The target is a GntR family transcriptional regulator from Lactobacillaceae, possibly just one domain of it.

Target sequence: MEFKDNIPIYLQIEDLIRNNIVNNEYHLGDKIPSVRELSLELSVNINTVQKAISNLVDDGIVITKRGQGNFVTEDVSVIDKLRDDQIHEIVEEMYYALSALNLDNDQIISKVKTYIEKKGELKNGKRNRNKGFIIQ

Starting minibinder, 70 residues: DEIESALFIAKNNPGPRGARLFIRELRHAIKRGRKATPTQKEKIINHARRLIEKGVEDAEEVLREFKASQ

In silico complex, binder last:
Amino acid sequence: MEFKDNIPIYLQIEDLIRNNIVNNEYHLGDKIPSVRELSLELSVNINTVQKAISNLVDDGIVITKRGQGNFVTEDVSVIDKLRDDQIHEIVEEMYYALSALNLDNDQIISKVKTYIEKKGELKNGKRNRNKGFIIQ
Amino acid sequence: DEIESALFIAKNNPGPRGARLFIRELRHAIKRGRKATPTQKEKIINHARRLIEKGVEDAEEVLREFKASQ
């Protein structure tokens, strides 16, 4: 795995674990890999992994059970908020990026709408005429 | 420490991800009782004010909490 240089590695590990929870790689109450296992899997210093886990515990996302390890919270509202936060972040990054290209709000909405309509057409027309010609 | 991390994020990440990570780290610093040097405190306050001017959600609250924690 490759980490960005402009963000502390432990924050990137936190976001990796958050993403695994939101995308259902980890479920409510699941045991997450140990600090040692994560350190090996990610090729990251154990202290850096421990800091990431400590932050997730402080945020209520991860629960430490003494002698048993670290677990995803069983609190559904915490996981629902995580998902909502991730959706918000995606929309924010999209808005920021498109605004930097000098699109105004109406242009952004139009571009997103057109893209979504095109994807709906592709789903409905699994045998798109253009794709049928190309396959040959 | 989380204060040094927040300042590193602020310097290197001008977009909304940087703003979110700055606020998240500052909250951790507050919860853990971290104390900023006078120079660090000034930089944190100045950056949080810039985020408030940009309309970043939670920036005003975290600045208030940070000042109270110092």

The binder's first helix and following loop lie against the target's N6, P8, Y10 and L11. Its second helix runs from the target's E89, E93 and Y96, past E14 and D15, to N55 and D58. All structures here are modelled, and every effect on binding is computed rather than measured. Each mutant is compared with the parent, the best design so far.

## E2F/I9S

The binder's E2 forms a salt bridge with target K51, and its I9 rests on target P8 and L11. Is E2F/I9S harmful or helpful to the complex?

Harmful, the prediction says. F2 lies against target Y10, K51 and N55, but S9 only grazes its neighbours, and binder R17 and R24 lose salt bridges. The aromatic contact may not repay the lost charge pairing and hydrophobic cover.

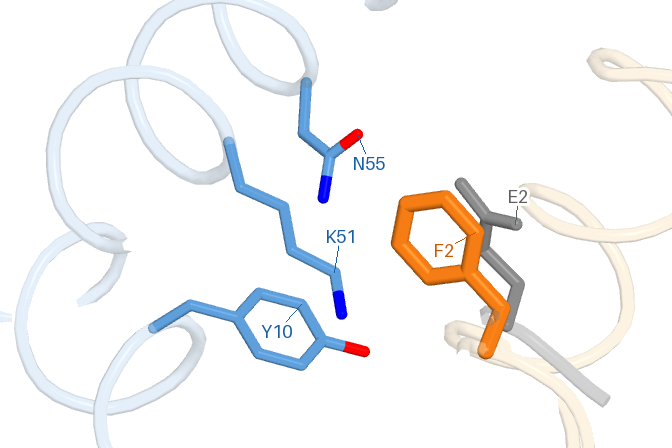
E2F beside target Y10, K51 and N55, with the old side chain gray, the new one orange and target residues blue. These views use one predicted model apiece and draw its polar contacts as dashes; some don't hold up in repeat predictions, and the text doesn't count them.

## E2G/P14N/R20F

Binder E2 pairs with target K51, P14 brushes target Y96, and R20 bridges to target E89 and E93. Should you worry that E2G/P14N/R20F might wreck binding?

Yes, binding is predicted to worsen. G2 and N14 make no lasting contact, and F20 merely leans on target E89. Losing salt bridges at both ends of the interface is the likely cost.

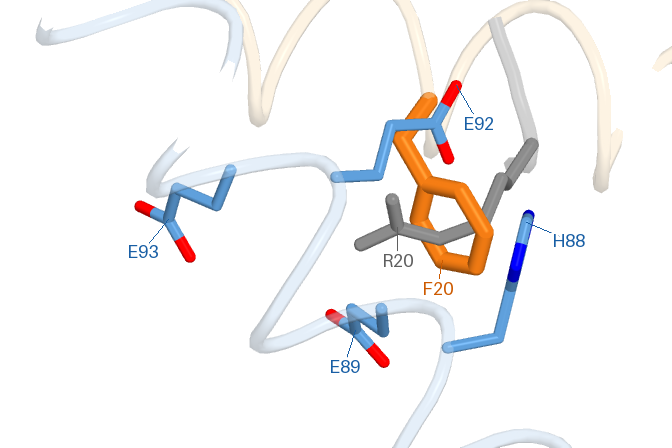
R20F with target H88, E89, E92 and E93.

## I9V

Binder I9 sits against target P8 and L11. What is the expected binding outcome of I9V?

Probably improved binding, and I9V is carried forward. Valine stays branched and nonpolar but touches both residues only lightly. It may fit more comfortably, though the contacts do not explain the gain.

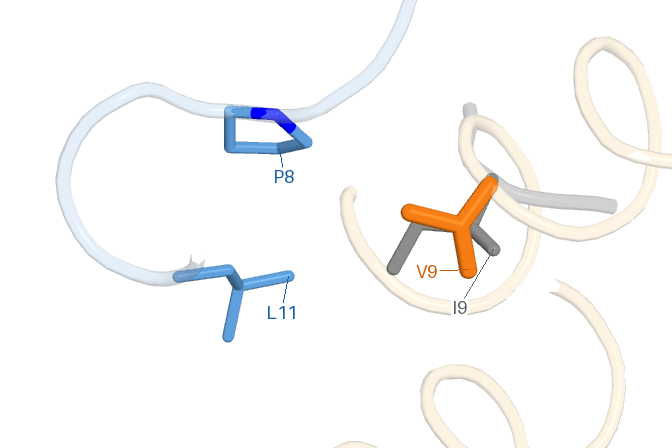
I9V with target P8 and L11.

## E2D/P16M

Binder E2 pairs with target K51, while P16, at the start of helix 2, nestles against target E92, E93 and Y96. Does E2D/P16M harm or help the complex?

It is predicted to do great harm. D2 and M16 keep the same partners, so the contacts offer no explanation. Aspartate's shorter reach or the loss of proline's rigidity could be responsible.

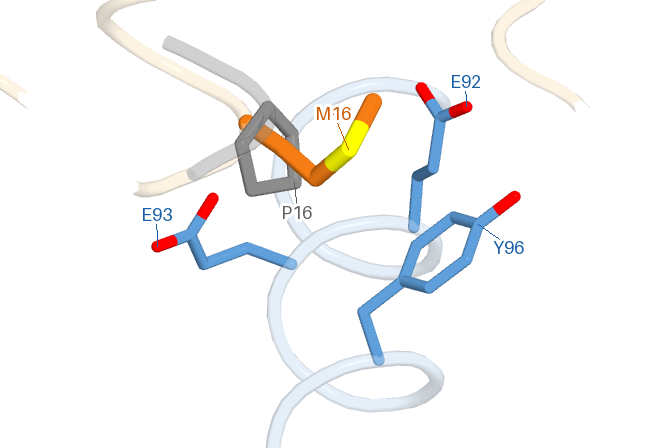
P16M with target E92, E93 and Y96.

## V9A/R24Q

Binder V9 grazes target P8 and L11. Binder R24 bridges to target E14 and D15 and lies against R18. Is there reason to fear V9A/R24Q?

Yes, predicted binding weakens. A9 loses steady contact, and Q24 only skims target L11, E14 and R18. Neutral glutamine cannot replace the salt bridges, which plausibly contributes.

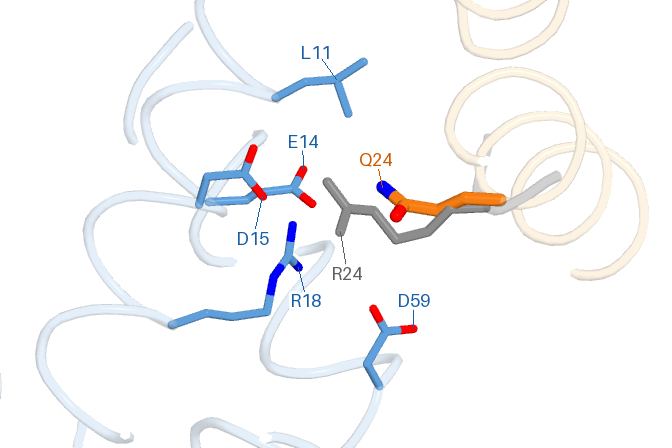
R24Q with target L11, E14, D15, R18 and D59.

## V9T/N12S/R32Q

Binder V9 grazes target P8 and L11, and N12 rests on target N6. Binder R32 hydrogen-bonds to target N55 and pairs with D58. What should V9T/N12S/R32Q do to binding?

It is expected to diminish it greatly. All three new side chains touch the target only faintly, and binder S5 loses its hydrogen bond to target Y10. Several anchors seem to loosen together, so no single substitution can be blamed.

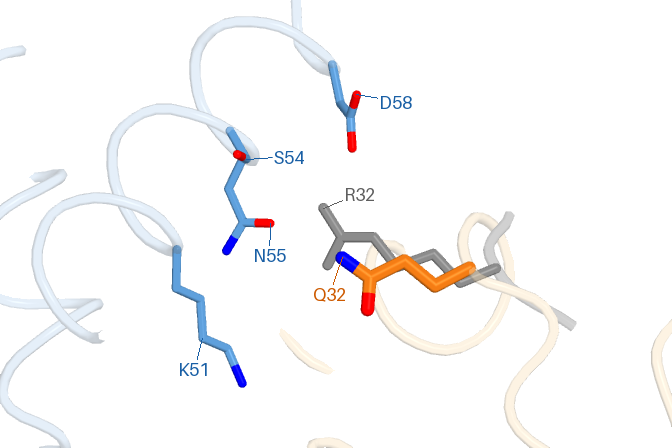
R32Q with target K51, S54, N55 and D58.

## E2D/P14Y

Binder E2 pairs with target K51, and P14 brushes target Y96. Is E2D/P14Y harmful or helpful?

Harmful, as modelled. D2 keeps the salt bridge and Y14 still only brushes target Y96, leaving the decline unexplained. The larger drop with E2D/P16M, on the same parent, hints that P16M carries a cost of its own.

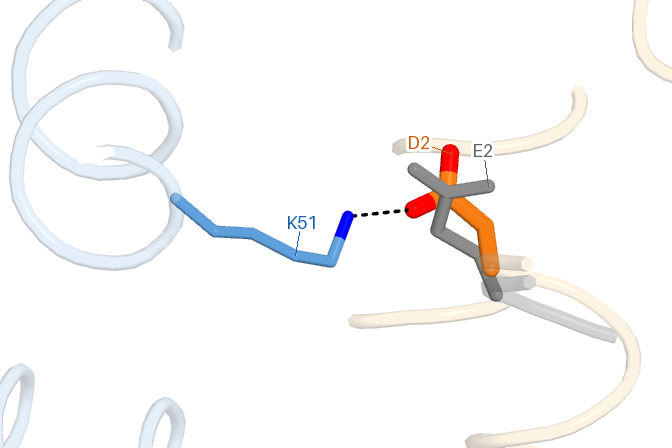
E2D with target K51.

## N13V/P16L

Binder N13 hydrogen-bonds to the side chain and backbone of target N6, and P16 lies on target E92, E93 and Y96. Should N13V/P16L worry you?

Yes, binding is predicted to be far worse. V13 rests on target N6 and I7, but its side chain cannot hydrogen-bond. L16 keeps proline's partners, yet binder R17 loses its backbone hydrogen bond to target E93. Nonpolar contact seems a poor trade for these bonds.

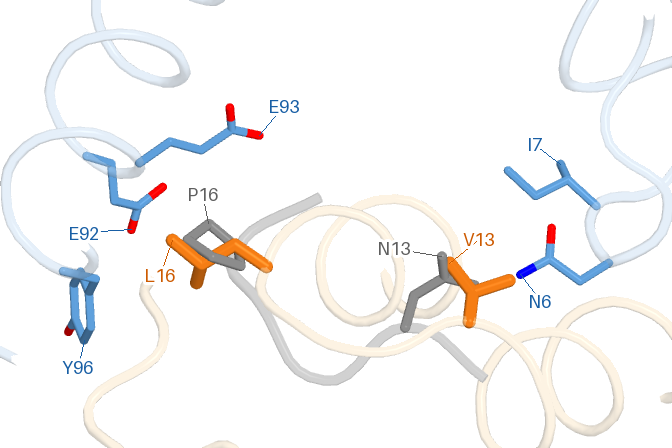
P16L and N13V with target N6, I7, E92, E93 and Y96.

## R17N

Binder R17 lies on target I7, pairs with D15, sits near the like-charged K4, and bonds through its backbone to E93. What is the expected outcome of R17N?

Probably unchanged binding, so the parent stays. N17 keeps only the backbone bond. Relief from repulsion by target K4 may offset the lost side-chain contacts.

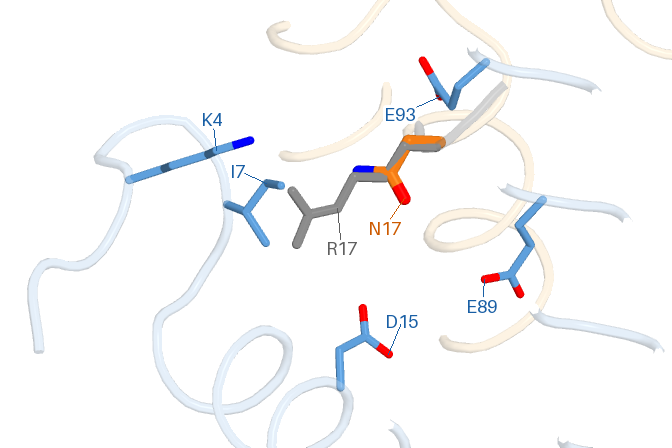
R17N with target K4, I7, D15, E89 and E93.

## K31R/N46A

Binder K31 hydrogen-bonds to the backbone of target D58, while N46, in helix 3, has no stable target contact. Does K31R/N46A harm or help?

The prediction is that it helps, and this mutant becomes the parent. R31 keeps the same bond and A46 stays clear of the target, so the contacts reveal no cause. Arginine may suit the acidic surroundings, or alanine may steady the helix.

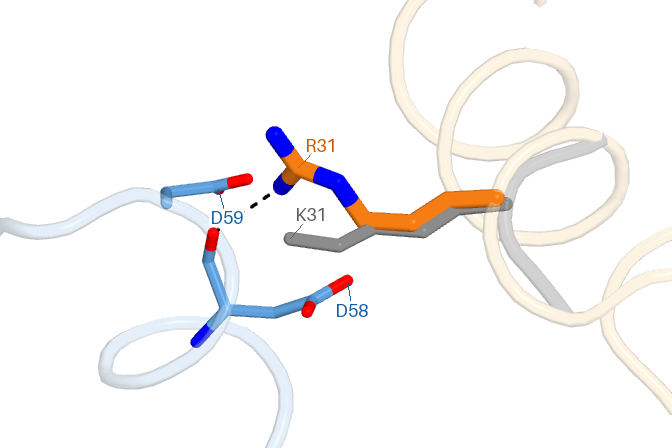
K31R with target D58 and D59.

## P16L

Binder P16 is seated against target E92, E93 and Y96. Should you be uneasy about P16L alone?

Yes, binding is expected to decline. L16 touches the same residues, but binder R17's backbone bond to target E93 disappears. Proline probably holds the start of helix 2 in a shape that suits this surface.

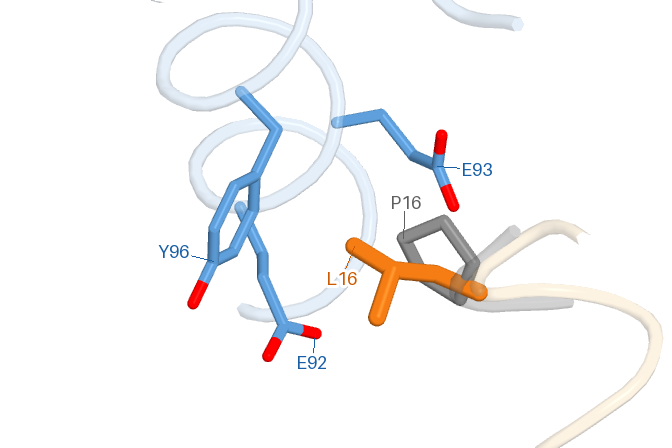
P16L with target E92, E93 and Y96.

## D1S/T39E

Neither D1, at the binder's N-terminus, nor T39, in its third helix, holds on to the target. What binding outcome is expected from D1S/T39E?

Probably improved binding, and both substitutions are kept. The new residues make no regular contact either, so any benefit is presumably indirect, perhaps through the binder's own fold.

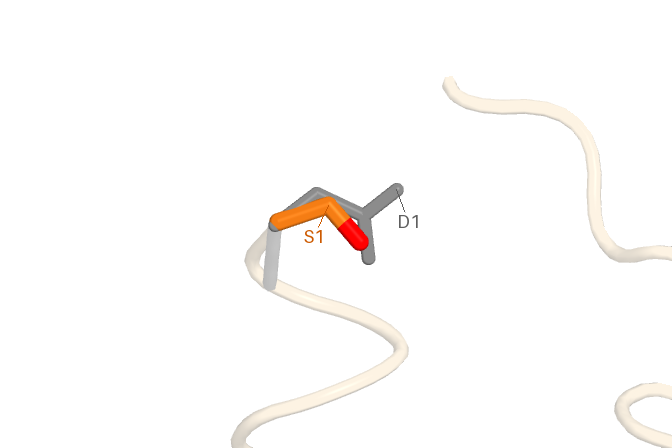
D1S, with no target residue close enough to be drawn.

## P16L on the D1S/T39E parent

Binder P16 still rests on target E92, E93 and Y96. Is P16L harmful or helpful in this background?

Harmful, by prediction. Leucine keeps those neighbours, but binder R17 again loses its backbone bond to target E93, and binder R20 loses its bridge to target E89. The repeat supports a structural role for proline.

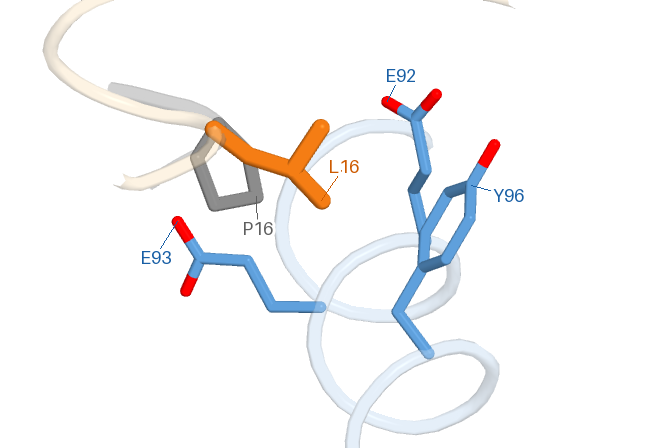
P16L with target E92, E93 and Y96.

## F8W/R20E

Binder F8 covers target N6, I7 and P8, and R20 bridges to target E89, E92 and E93. Is F8W/R20E cause for concern?

Yes, predicted binding is much worse, and the model finds no reliable placement for the binder. Glutamate would probably be repelled by the acidic cluster, and tryptophan may be too bulky, but their effects cannot be separated.

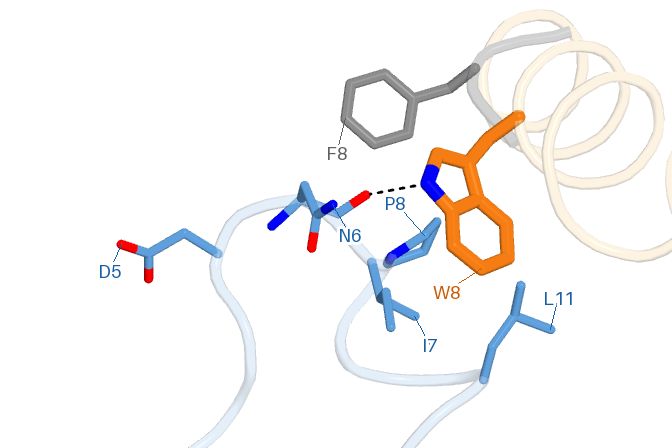
F8W with target D5, N6, I7, P8 and L11.

## S5D/E25A/K43Q

Binder S5 hydrogen-bonds to target Y10. Binder E25 bonds to target Y10 and N55 and touches L11, close to the like-charged E14. Binder K43 is away from the interface. What would you expect from S5D/E25A/K43Q?

Probably improved binding, making this the new parent. D5 keeps the Y10 bond, touches target P8 and adds a salt bridge to target K51. A25 makes only glancing contact, Q43 none, and binder H28 now bonds to target E14. The new charge pair and reduced repulsion may both contribute.

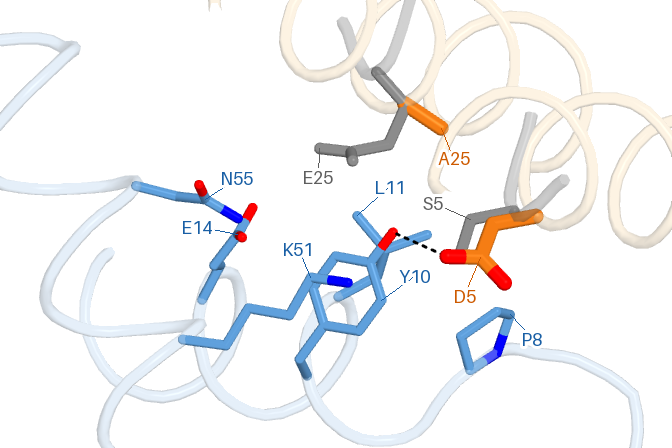
S5D and E25A with target P8, Y10, L11, E14, K51 and N55.

## F8L/P16R/R24Y

Binder F8 lies on target N6 and P8, P16 rests on target E92, E93 and Y96, and R24 bridges to target E14 and D15. Does F8L/P16R/R24Y harm or help?

The modelled harm is large. L8 scarcely reaches target P8, and binder residues 16, 17 and 20 lose contacts with target E93. Y24 hydrogen-bonds to target E14 and D59, but that apparently cannot offset the lost salt bridges and packing.

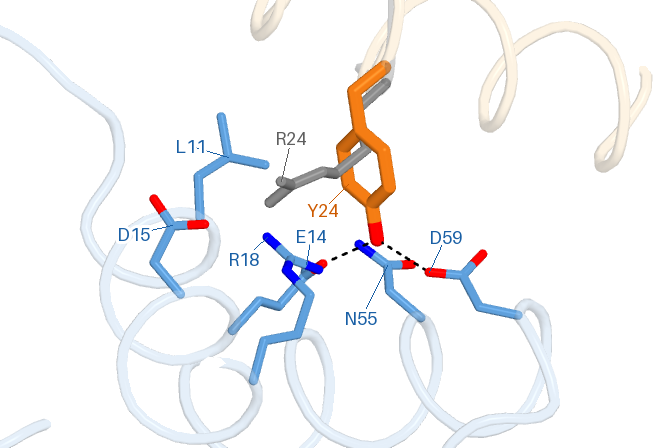
R24Y with target L11, E14, D15, R18, N55 and D59.

## E2K/P14Q

Binder E2 lies against target K51 in a salt bridge, and P14 brushes target Y96. Should you worry about E2K/P14Q?

Yes, binding is predicted to suffer. K2 falls out of contact, while Q14 remains marginal. Lysine facing lysine is a plausible cause, though losing the loop proline may also matter.

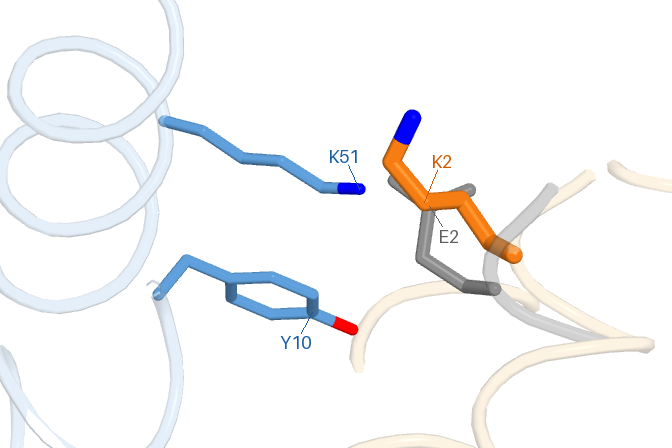
E2K with target Y10 and K51.

## R24E/R31Y/E57H

Binder R24 bridges to target E14 and D15, R31 leans on target D58 and pairs with D59, and E57 skims target H88. What is the expected outcome of R24E/R31Y/E57H?

Probably diminished binding. E24 gains a bridge to target R18 but faces the like charges of E14 and D15. Y31 keeps only the contact with target D58, H57 disengages, and binder R20 loses its bridges to target E92 and E93. This surface seems to prefer positive partners.

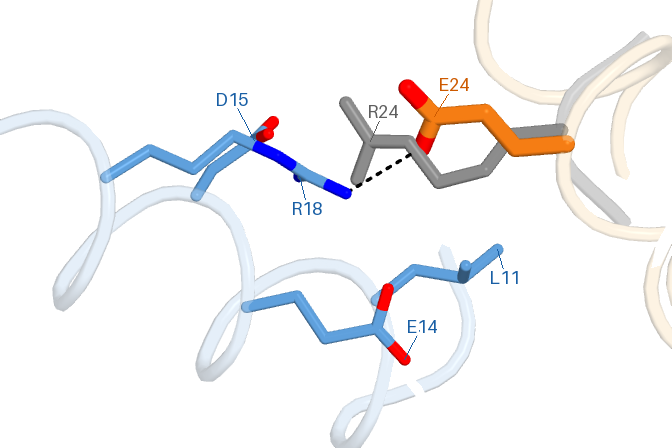
R24E with target L11, E14, D15 and R18.

## What the target wants

The best design carries D1S/S5D/I9V/E25A/K31R/T39E/K43Q/N46A. It is predicted to bind far better than the start, with a confidently modelled interface.

Final sequence: SEIEDALFVAKNNPGPRGARLFIRALRHAIRRGRKATPEQKEQIIAHARRLIEKGVEDAEEVLREFKASQ

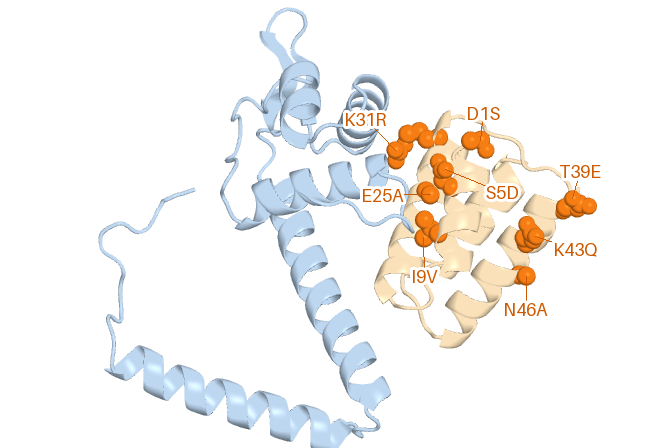
The final complex, with the target pale blue, the binder pale orange and side chains that differ from the start as orange spheres.

The predictions favor matched charges, although most evidence comes from combined substitutions. Binder arginines suit the acidic patches: R20 at target E89, E92 and E93, R24 at target E14 and D15, and R31 and R32 at target D58 and D59. Binder E2 and D5 complement target K51, while a small, neutral residue at binder position 25 appears to suit the space near target E14. Binder R17's side chain seems replaceable.

Against the target's N6–P8 loop, the models favor the binder's aromatic F8, compact V9 and hydrogen-bonding N13. They also favor rigid binder P16 against target Y96 and its acidic neighbours. They argue against replacing that proline, removing or reversing the charges at binder positions 2, 20 and 24, and trading well-placed polar bonds for hydrophobic bulk.